Biochemist: This site on the bacterial sulfur carrier protein ThiS mixes greasy side chains with acidic ones and exposed backbone. How does an antibody Fv cover the first kind without leaving the polar groups short of partners?

The target sequence is: MNITVNGESKELEESVTVATLMDQLGYTGNIGAVAVNMSFIPSDKYRETVLKEGDEVEILAPVCGG

The starting Fv is: VH: QVQLVQSGAEVRKPGASVKVSCKASGDISTYRLFSWVRQAPGQGLEWMGSILLVNGFAAYAQKFQGRVTITADESTSTAYMELSSLRSEDTAIYYCARGGDYPNVFDSWGKGTLVTVSS VL: DIQMTQSPSTLSASIGDRVTITCRASEGIRNRLAWYQQKPGKAPKLLIYKASSLESGAPSRFSGSGSGTDFTLTISSLQPDDFATYYCQQYGLRSSTFGGGTKLEIK

This is the structural model for those sequences.
């Protein structure tokens, strides 16, 4: 499936969660904010929020190892 | 209900810097993204940038990148905006604003801080 | 950054008129559009978010429509309190842009 992350297209496997996306992009162990289709996703909902085709994701957070 | 209290009016000469504060009170328990929006006399609204109060990470409008620094103090629920290398066209009212569940949808605004840049 | 083009810049109308203000985005923004009302000497006031959702406490004579790049704000029957400047805004977590504004004046 294809989504956008911070304005850039990303191709993902089906049924990827926000939690899995954050891990794949290197966002670990840090506090930040995520919006899906411009609604805030609370961090305790990352694991249950499944991304869909065409979702727009914005992340404002530090990247691990940076 | 969130209340946003801004620091007082400022006068500066060209080339100087100015720092404006915005203190939030009331129900701020969720989504603490604070934003700065300016308005020059007789002109429209201009988003300058936003900051997450909890971690101090900021995003900036391209026009202001390199001249604006937005910071925060979570313990006092206060955001700051510093604009450097001031020019006369930076004379404006500087608002802080925030929203609820939708990033940068501004349902709460400060009263504004007038910054005047003159020789 | 996304550019927001708002028209007209000034609009004269009479009490009771139906008024329409338009806003165009330089690229598709889906429904990420808000409308604000501002009176002289006051901070802006949120009217509409998500292109068509009316903010709590905003009068029901205000409505928004559109998606993608073309958006409208409509006042179904203009009241004295509605003479103000109106701004559209595209919004997001990492960026936001306002339109140039529409000053709505009494005819």
């Amino acid at each position: 499936m294809n989504i956008t992350v911070n304005g850039e297209s990303k191709e993902l496997e089906e049924s990827v969660t926000v939690a899995t996306l954050m891990d794949q992009l290197g966002y670990t162990g840090n506090i930040g904010a995520v919006a899906v289709n411009m609604s805030f996703i609370p961090s305790d909902k990352y694991r249950e929020t499944v991304l869909k085709e065409g979702d727009e994701v914005e992340i404002l957070a530090p990247v691990c190892g940076g | 209900q969130v209340q946003l209290v801004q620091s007082g009016a400022e006068v500066r000469k060209p080339g100087a810097s100015v720092k404006v504060s915005c203190k939030a009170s009331g129900d701020i328990s969720t989504y603490r993204l604070f934003s700065w929006v300016r308005q020059a006399p007789g002109q429209g609204l201009e988003w300058m940038g936003s900051i997450l109060l909890v971690n101090g990470f900021a995003a900036y409008a391209q026009k202001f990148q390199g001249r604006v620094t937005i910071t925060a103090d979570e313990s006092t629920s206060t955001a700051y905006m510093e604009l450097s290398s001031l020019r006369s066209e930076d004379t404006a009212i500087y608002y802080c604003a925030r929203g609820g569940d939708y990033p940068n949808v501004f349902d709460s605004w400060g009263k504004g801080t007038l910054v005047t840049v003159s020789s | 950054d996304i550019q927001m083009t708002q028209s007209p810049s000034t609009l004269s109308a009479s009490i009771g008129d139906r008024v329409t203000i338009t806003c165009r985005a330089s690229e598709g923004i889906r429904n990420r559009l808000a409308w604000y009302q501002q009176k002289p000497g006051k901070a802006p006031k949120l009217l509409i978010y998500k292109a068509s959702s009316l903010e709590s406490g905003a009068p029901s004579r205000f409505s928004g429509s559109g998606s993608g790049t073309d958006f409208t704000l409509t006042i179904s029957s203009l009241q004295p309190d509605d003479f103000a400047t109106y701004y559209c805004q595209q919004y997001g977590l990492r960026s936001s842009t306002f339109g140039g504004g529409t000053k709505l004046e009494i005819k």

Structural biologist: Every structure and outcome here is predicted, and no binding has been measured. Numbering runs sequentially along each chain; H: and L: mark the antibody's heavy and light chains, and unprefixed residues are the target's. Each round mutates the template, the best design so far.

Biochemist: What should L:arginine 94 to asparagine, in CDR-L3, do to binding?

Structural biologist: Probably nothing, so the template stands. Arginine lies against Asn6 and hydrogen-bonds to the Ile59 backbone. Asparagine keeps that bond and forms one with Asn6, suggesting that a neutral polar group can serve here.

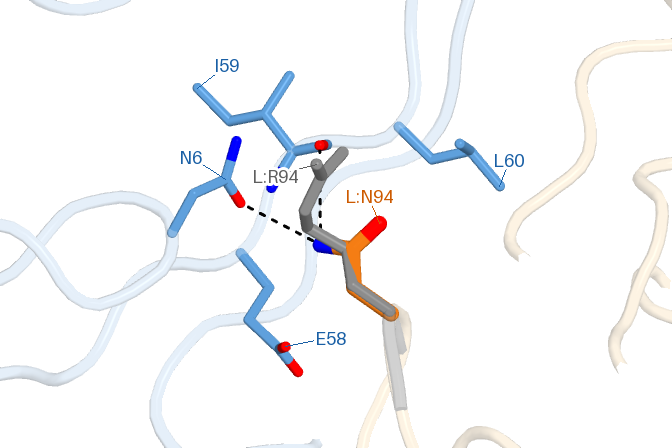
L:arginine 94 to asparagine near Asn6, Glu58, Ile59 and Leu60, with the old side chain gray, the new one orange and target residues blue. Here and below, any dashes link polar atoms that lie close in one sampled model; the description keeps to bonds found in a majority of the models.

Biochemist: Where does H:phenylalanine 57 to proline, in CDR-H2, land relative to the template?

Structural biologist: Above it in the prediction, so it becomes the template. Both residues rest against Leu60, Ala61 and Pro62; proline's compact ring may fit better or steady the loop. Elsewhere, L:Arg30 gains a hydrogen bond to Asn37, while H:Asn55 loses its bond to the Ile31 backbone.

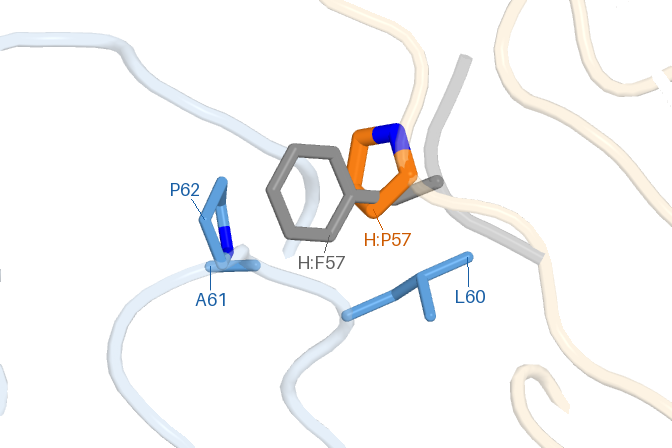
H:phenylalanine 57 to proline beside Leu60, Ala61 and Pro62.

Biochemist: Is H:tyrosine 102 to arginine, in CDR-H3, expected to keep, gain or lose binding?

Structural biologist: Likely to keep it, and the template is unchanged. Tyrosine leans on Ser39, whereas arginine only grazes Met38 and Phe40. L:Arg30 also lets go of Asn37, and L:Arg94 of Glu58, so these contacts seem dispensable.

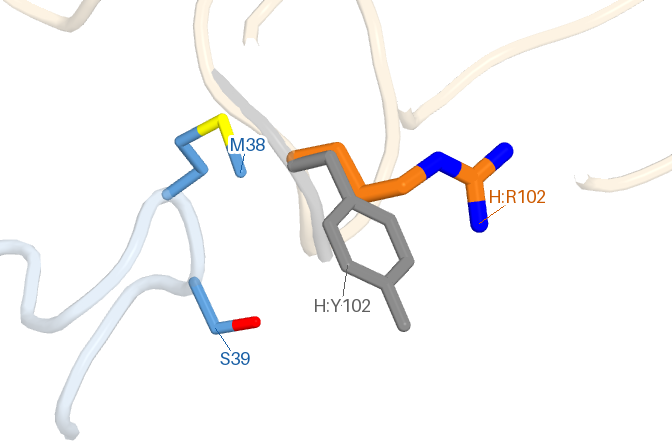
H:tyrosine 102 to arginine with Met38 and Ser39.

Biochemist: What would you expect from its neighbor, H:proline 103 to valine?

Structural biologist: Probably weaker binding, so proline stays. It covers Ser39 and Phe40. Valine keeps Phe40 and, having the amide hydrogen that proline lacks, makes a backbone hydrogen bond with Met38. But H:Tyr102 leaves Ser39 and H:Leu52 leaves Leu60. I infer that the loop shape proline imposes is worth more than the new bond.

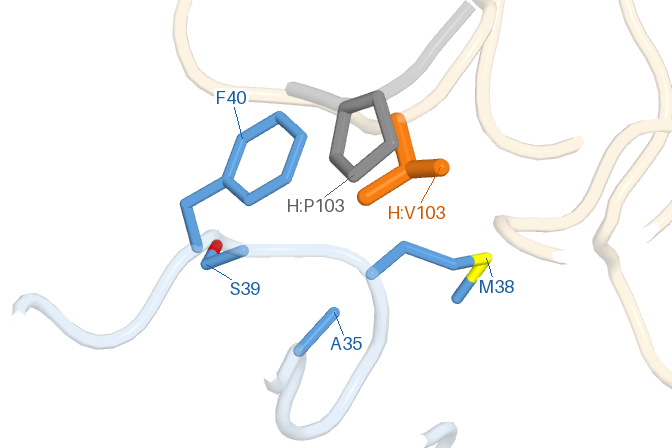
H:proline 103 to valine among Ala35, Met38, Ser39 and Phe40.

Biochemist: How does L:tyrosine 91 to phenylalanine, in CDR-L3, compare with the template?

Structural biologist: It is predicted to land above it and is carried forward. Either ring sits against Met38, whose flexible thioether suits aromatic partners. H:Tyr102 now reaches Met38 too, while L:Arg30 releases Asn37 and L:Arg94 releases Glu58. These contacts do not clearly explain why removing the hydroxyl helps.

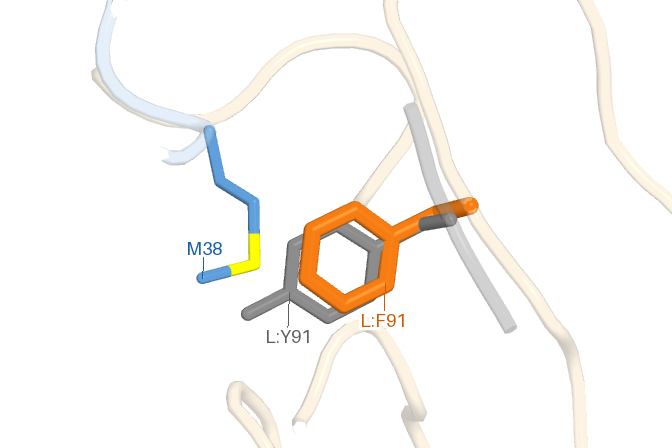
L:tyrosine 91 to phenylalanine next to Met38.

Biochemist: Does H:leucine 33 to phenylalanine, in CDR-H1, keep, gain or lose binding?

Structural biologist: It likely keeps it, and leucine stays. Leucine only brushes Phe40 and Leu60, while the larger ring settles against Phe40. However, L:Leu93 loses Phe40 and H:Pro57 loses Pro62, so the bulk may just redistribute the packing.

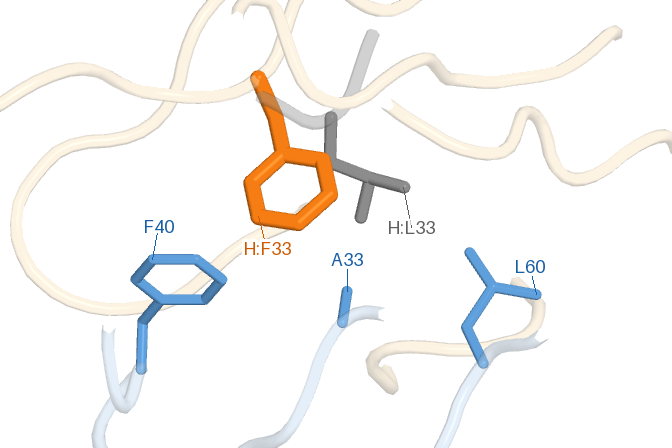
H:leucine 33 to phenylalanine with Ala33, Phe40 and Leu60.

Biochemist: What should H:leucine 52 to aspartate, in CDR-H2, do together with H:aspartate 101 to leucine, in CDR-H3?

Structural biologist: Probably weaken binding, so neither is kept. H:Leu52 covers Gly32, Ala33 and Leu60, whereas aspartate scarcely reaches the first two. H:Leu101 preserves the backbone hydrogen bond with Phe40 and adds contact with Ser39. A charge facing a nonpolar patch is a plausible cost, but the mutations cannot be judged separately.

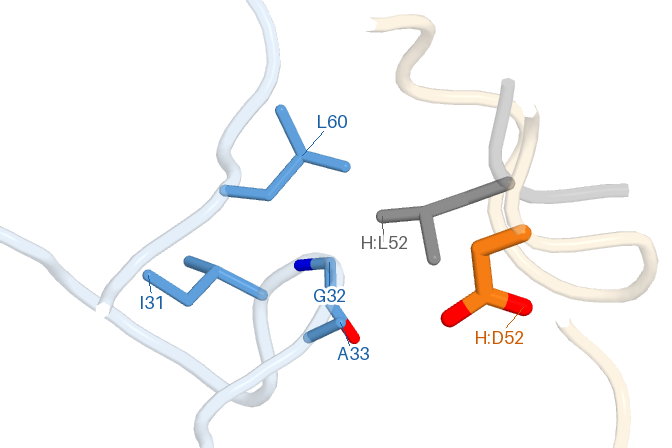
H:leucine 52 to aspartate near Ile31, Gly32, Ala33 and Leu60.

Biochemist: Where does L:glycine 92 to serine, in CDR-L3, land?

Structural biologist: On par in the prediction, leaving the template as it is. Both residues only skim Glu58, and the added hydroxyl finds no partner on the target.

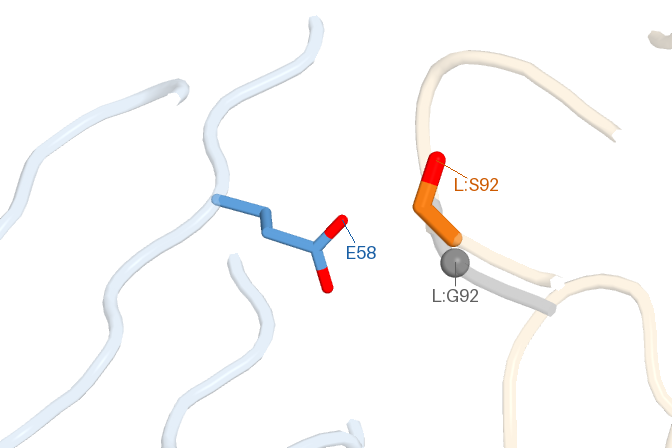
L:glycine 92 to serine beside Glu58.

Biochemist: Would L:leucine 93 to phenylalanine keep, gain or lose binding?

Structural biologist: It is likely to lose a great deal, and leucine stays. Leucine nestles among Ala33, Val34, Ala35, Phe40, Glu58, Ile59 and Leu60, with a backbone hydrogen bond to Glu58. Phenylalanine retains only Ala35, Glu58 and Leu60, and the bond goes. The broad, flat ring apparently cannot seat where the branched chain does.

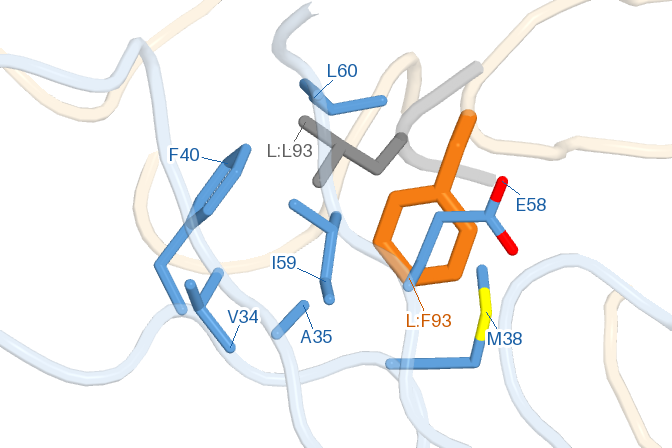
L:leucine 93 to phenylalanine among Val34, Ala35, Phe40, Glu58, Ile59 and Leu60.

Biochemist: What do you expect of L:arginine 32 to tyrosine, in CDR-L1?

Structural biologist: Probably stronger binding, and it joins the template. Arginine touches Met38 and forms a salt bridge with Glu56. Tyrosine hydrogen-bonds to Glu56 instead and lies along Asn37, Met38 and Glu56, so it may serve this mixed surface better. L:Arg94 also trades its bond to the Ile59 backbone for bonds to Asn6.

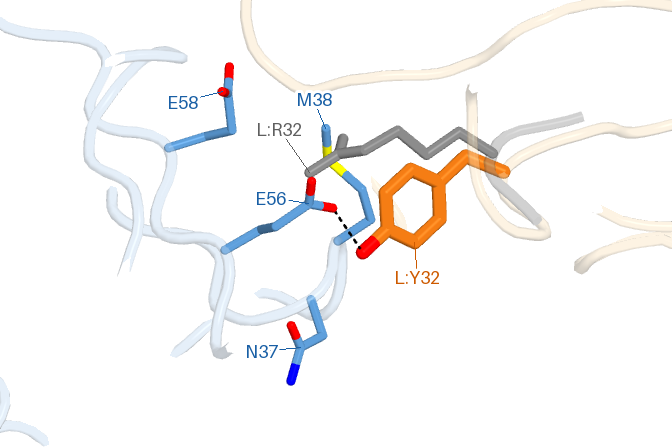
L:arginine 32 to tyrosine with Asn37, Met38, Glu56 and Glu58.

Biochemist: Where does the reversal H:proline 57 to phenylalanine fall?

Structural biologist: Below the template in the prediction, so proline remains. Phenylalanine now meets Leu60 but not Ala61 or Pro62, and across the interface L:Leu93 loses Val34. The preference for the compact ring thus holds in both backgrounds.

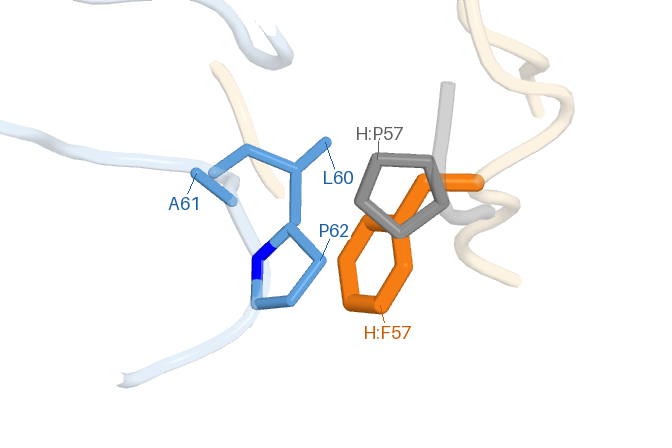
H:proline 57 to phenylalanine beside Leu60, Ala61 and Pro62.

Biochemist: On this template, does L:glycine 92 to serine keep, gain or lose binding?

Structural biologist: It likely keeps it, and glycine stays. Serine rests on Met38, which glycine hardly reaches. L:Leu93 and L:Arg94 gain backbone hydrogen bonds to Glu58, but L:Arg94 loses its Glu58 salt bridge and its bonds to Asn6. The exchange looks even.

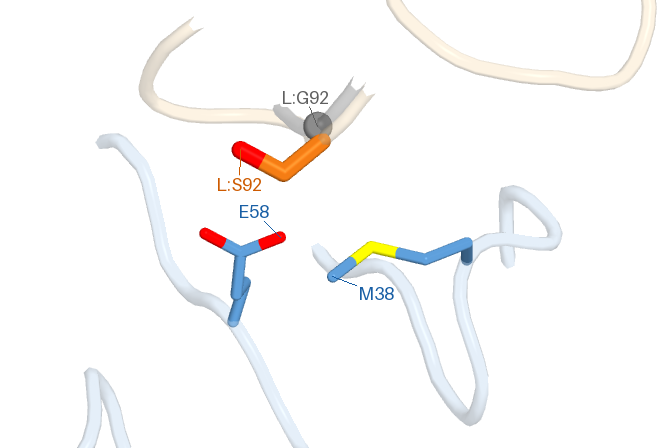
L:glycine 92 to serine near Met38 and Glu58.

Biochemist: What should H:leucine 52 to proline do alongside L:phenylalanine 91 to tyrosine?

Structural biologist: Probably strengthen binding, and both enter the template. Proline covers Gly32, Ala33 and Leu60 as leucine does, while H:Asn55 gains contact with Ile31 and H:Ala59 with Leu60. The restored L:Tyr91 has a lighter touch on Met38 than phenylalanine. A better-seated CDR-H2 is plausible, but neither mutation can take the credit alone.

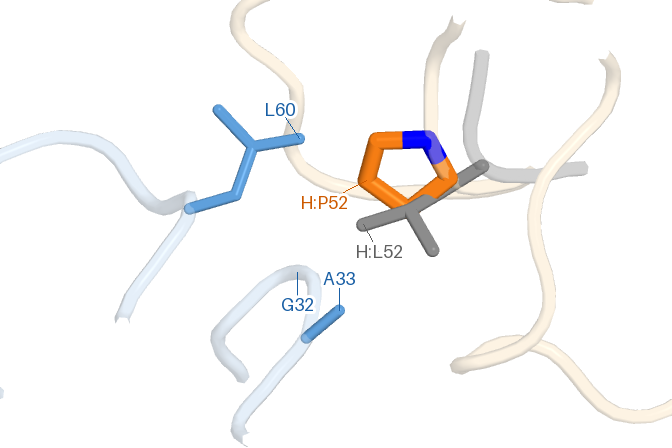
H:leucine 52 to proline against Gly32, Ala33 and Leu60.

Biochemist: With those in place, where does L:glycine 92 to serine land?

Structural biologist: Level with the template in the prediction, so it is not adopted. Serine again closes on Met38, and L:Leu93 gains its backbone bond to Glu58, while L:Arg94 gives up its Asn6 bonds and the salt bridge. Nothing seems to be gained overall.

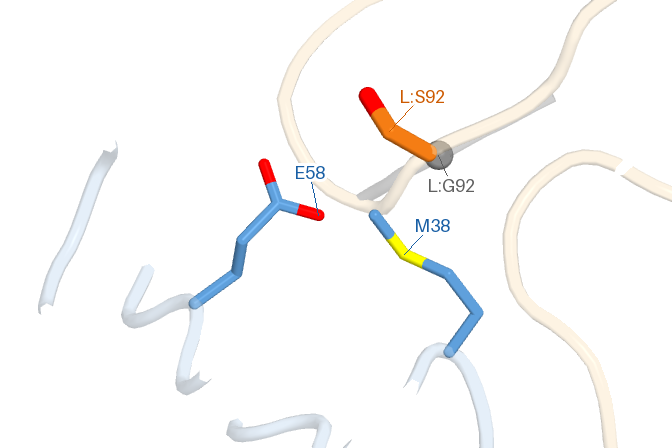
L:glycine 92 to serine with Met38 and Glu58.

Biochemist: And is H:leucine 33 to phenylalanine now expected to keep, gain or lose binding?

Structural biologist: Likely to lose it, so leucine is retained. Here leucine already sits against Phe40, so the ring adds no new partner, and H:Asn55 loses Ile31. Extra bulk seems tolerable when leucine falls short of Phe40, but costly once that gap is closed.

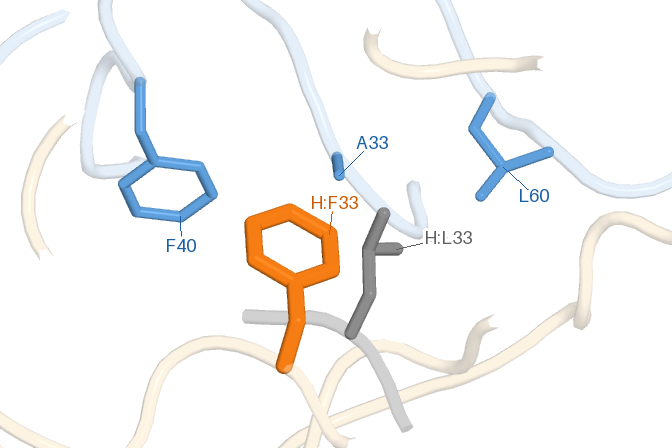
H:leucine 33 to phenylalanine near Ala33, Phe40 and Leu60.

Biochemist: What would H:tyrosine 102 to leucine do together with L:tyrosine 32 to arginine?

Structural biologist: Probably weaken binding, and the template stands. H:Leu102 only grazes Met38, Ser39 and Phe40, where tyrosine leans on Ser39. L:Arg32 restores the Glu56 salt bridge but loses Asn37, and L:Arg94 loses its bonds to Asn6. This fits the earlier preference for L:Tyr32, though the leucine may contribute.

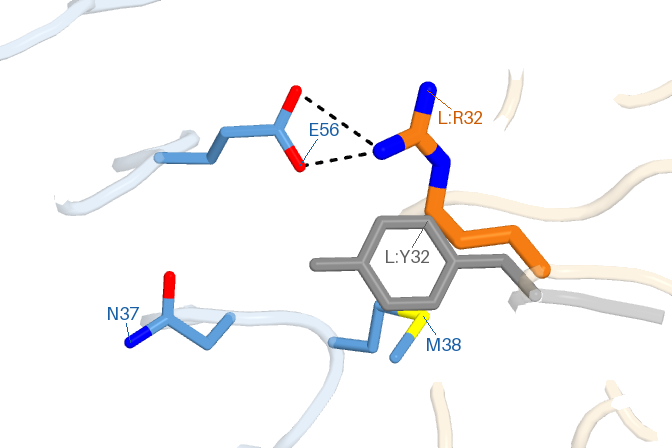
L:tyrosine 32 to arginine with Asn37, Met38 and Glu56.

Biochemist: Where does H:asparagine 55 to glycine, in CDR-H2, land?

Structural biologist: On par in the prediction, so asparagine stays. Glycine gives up contact with Ile31 but keeps the backbone hydrogen bond with Gly32, which needs no side chain.

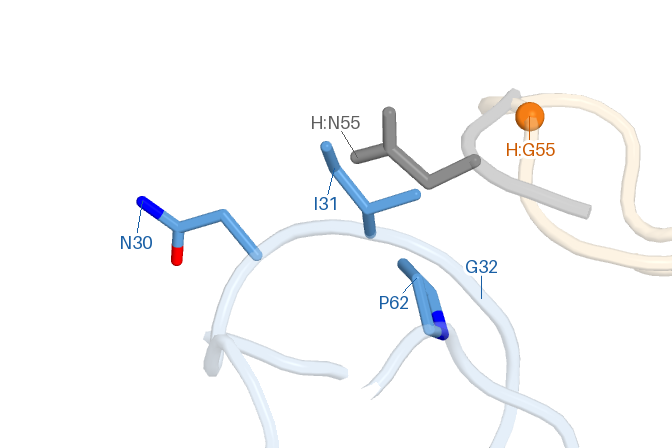
H:asparagine 55 to glycine near Asn30, Ile31, Gly32 and Pro62.

Biochemist: Which design comes out best overall?

Structural biologist: The current template, which differs from the start by H:Pro52, H:Pro57 and L:Tyr32. It is predicted to be far better than the starting Fv, with moderate confidence in the modelled interface.

Its sequence is: VH: QVQLVQSGAEVRKPGASVKVSCKASGDISTYRLFSWVRQAPGQGLEWMGSIPLVNGPAAYAQKFQGRVTITADESTSTAYMELSSLRSEDTAIYYCARGGDYPNVFDSWGKGTLVTVSS VL: DIQMTQSPSTLSASIGDRVTITCRASEGIRNYLAWYQQKPGKAPKLLIYKASSLESGAPSRFSGSGSGTDFTLTISSLQPDDFATYYCQQYGLRSSTFGGGTKLEIK

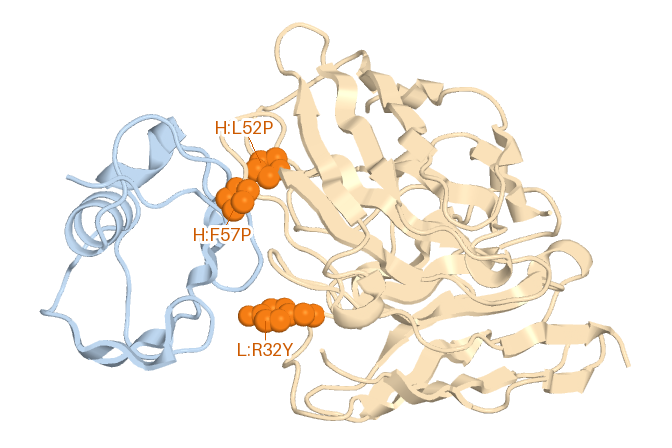
The whole final complex, with the target pale blue, the binder pale orange and side chains that differ from the start as orange spheres.

Biochemist: What does this target want from a binder?

Structural biologist: The predictions favor compact nonpolar side chains over its greasy center. L:Leu93 appears to be the anchor, between the strands carrying Ala33 and Leu60. H:Pro57 suits Leu60 through Pro62, H:Pro103 and H:Leu33 suit Phe40, and H:Pro52 covers Gly32, Ala33 and Leu60, though its benefit appears only in a paired mutation.

At the polar edge, they favor L:Tyr32, which both covers Met38 and hydrogen-bonds to Glu56. L:Arg30 and L:Arg94 pair with Glu56 and Glu58, and the backbones of H:Asp101 and H:Asn55 bond with Phe40 and Gly32. There is some latitude at H:55, H:102, L:92 and L:94.

They argue against phenylalanine at L:93 above all, and also at H:57 or at an already snug H:33. They likewise disfavor valine at H:103 and, less certainly, a negative charge at H:52. An extra hydrogen bond or salt bridge is not expected to pay if it costs a close fit.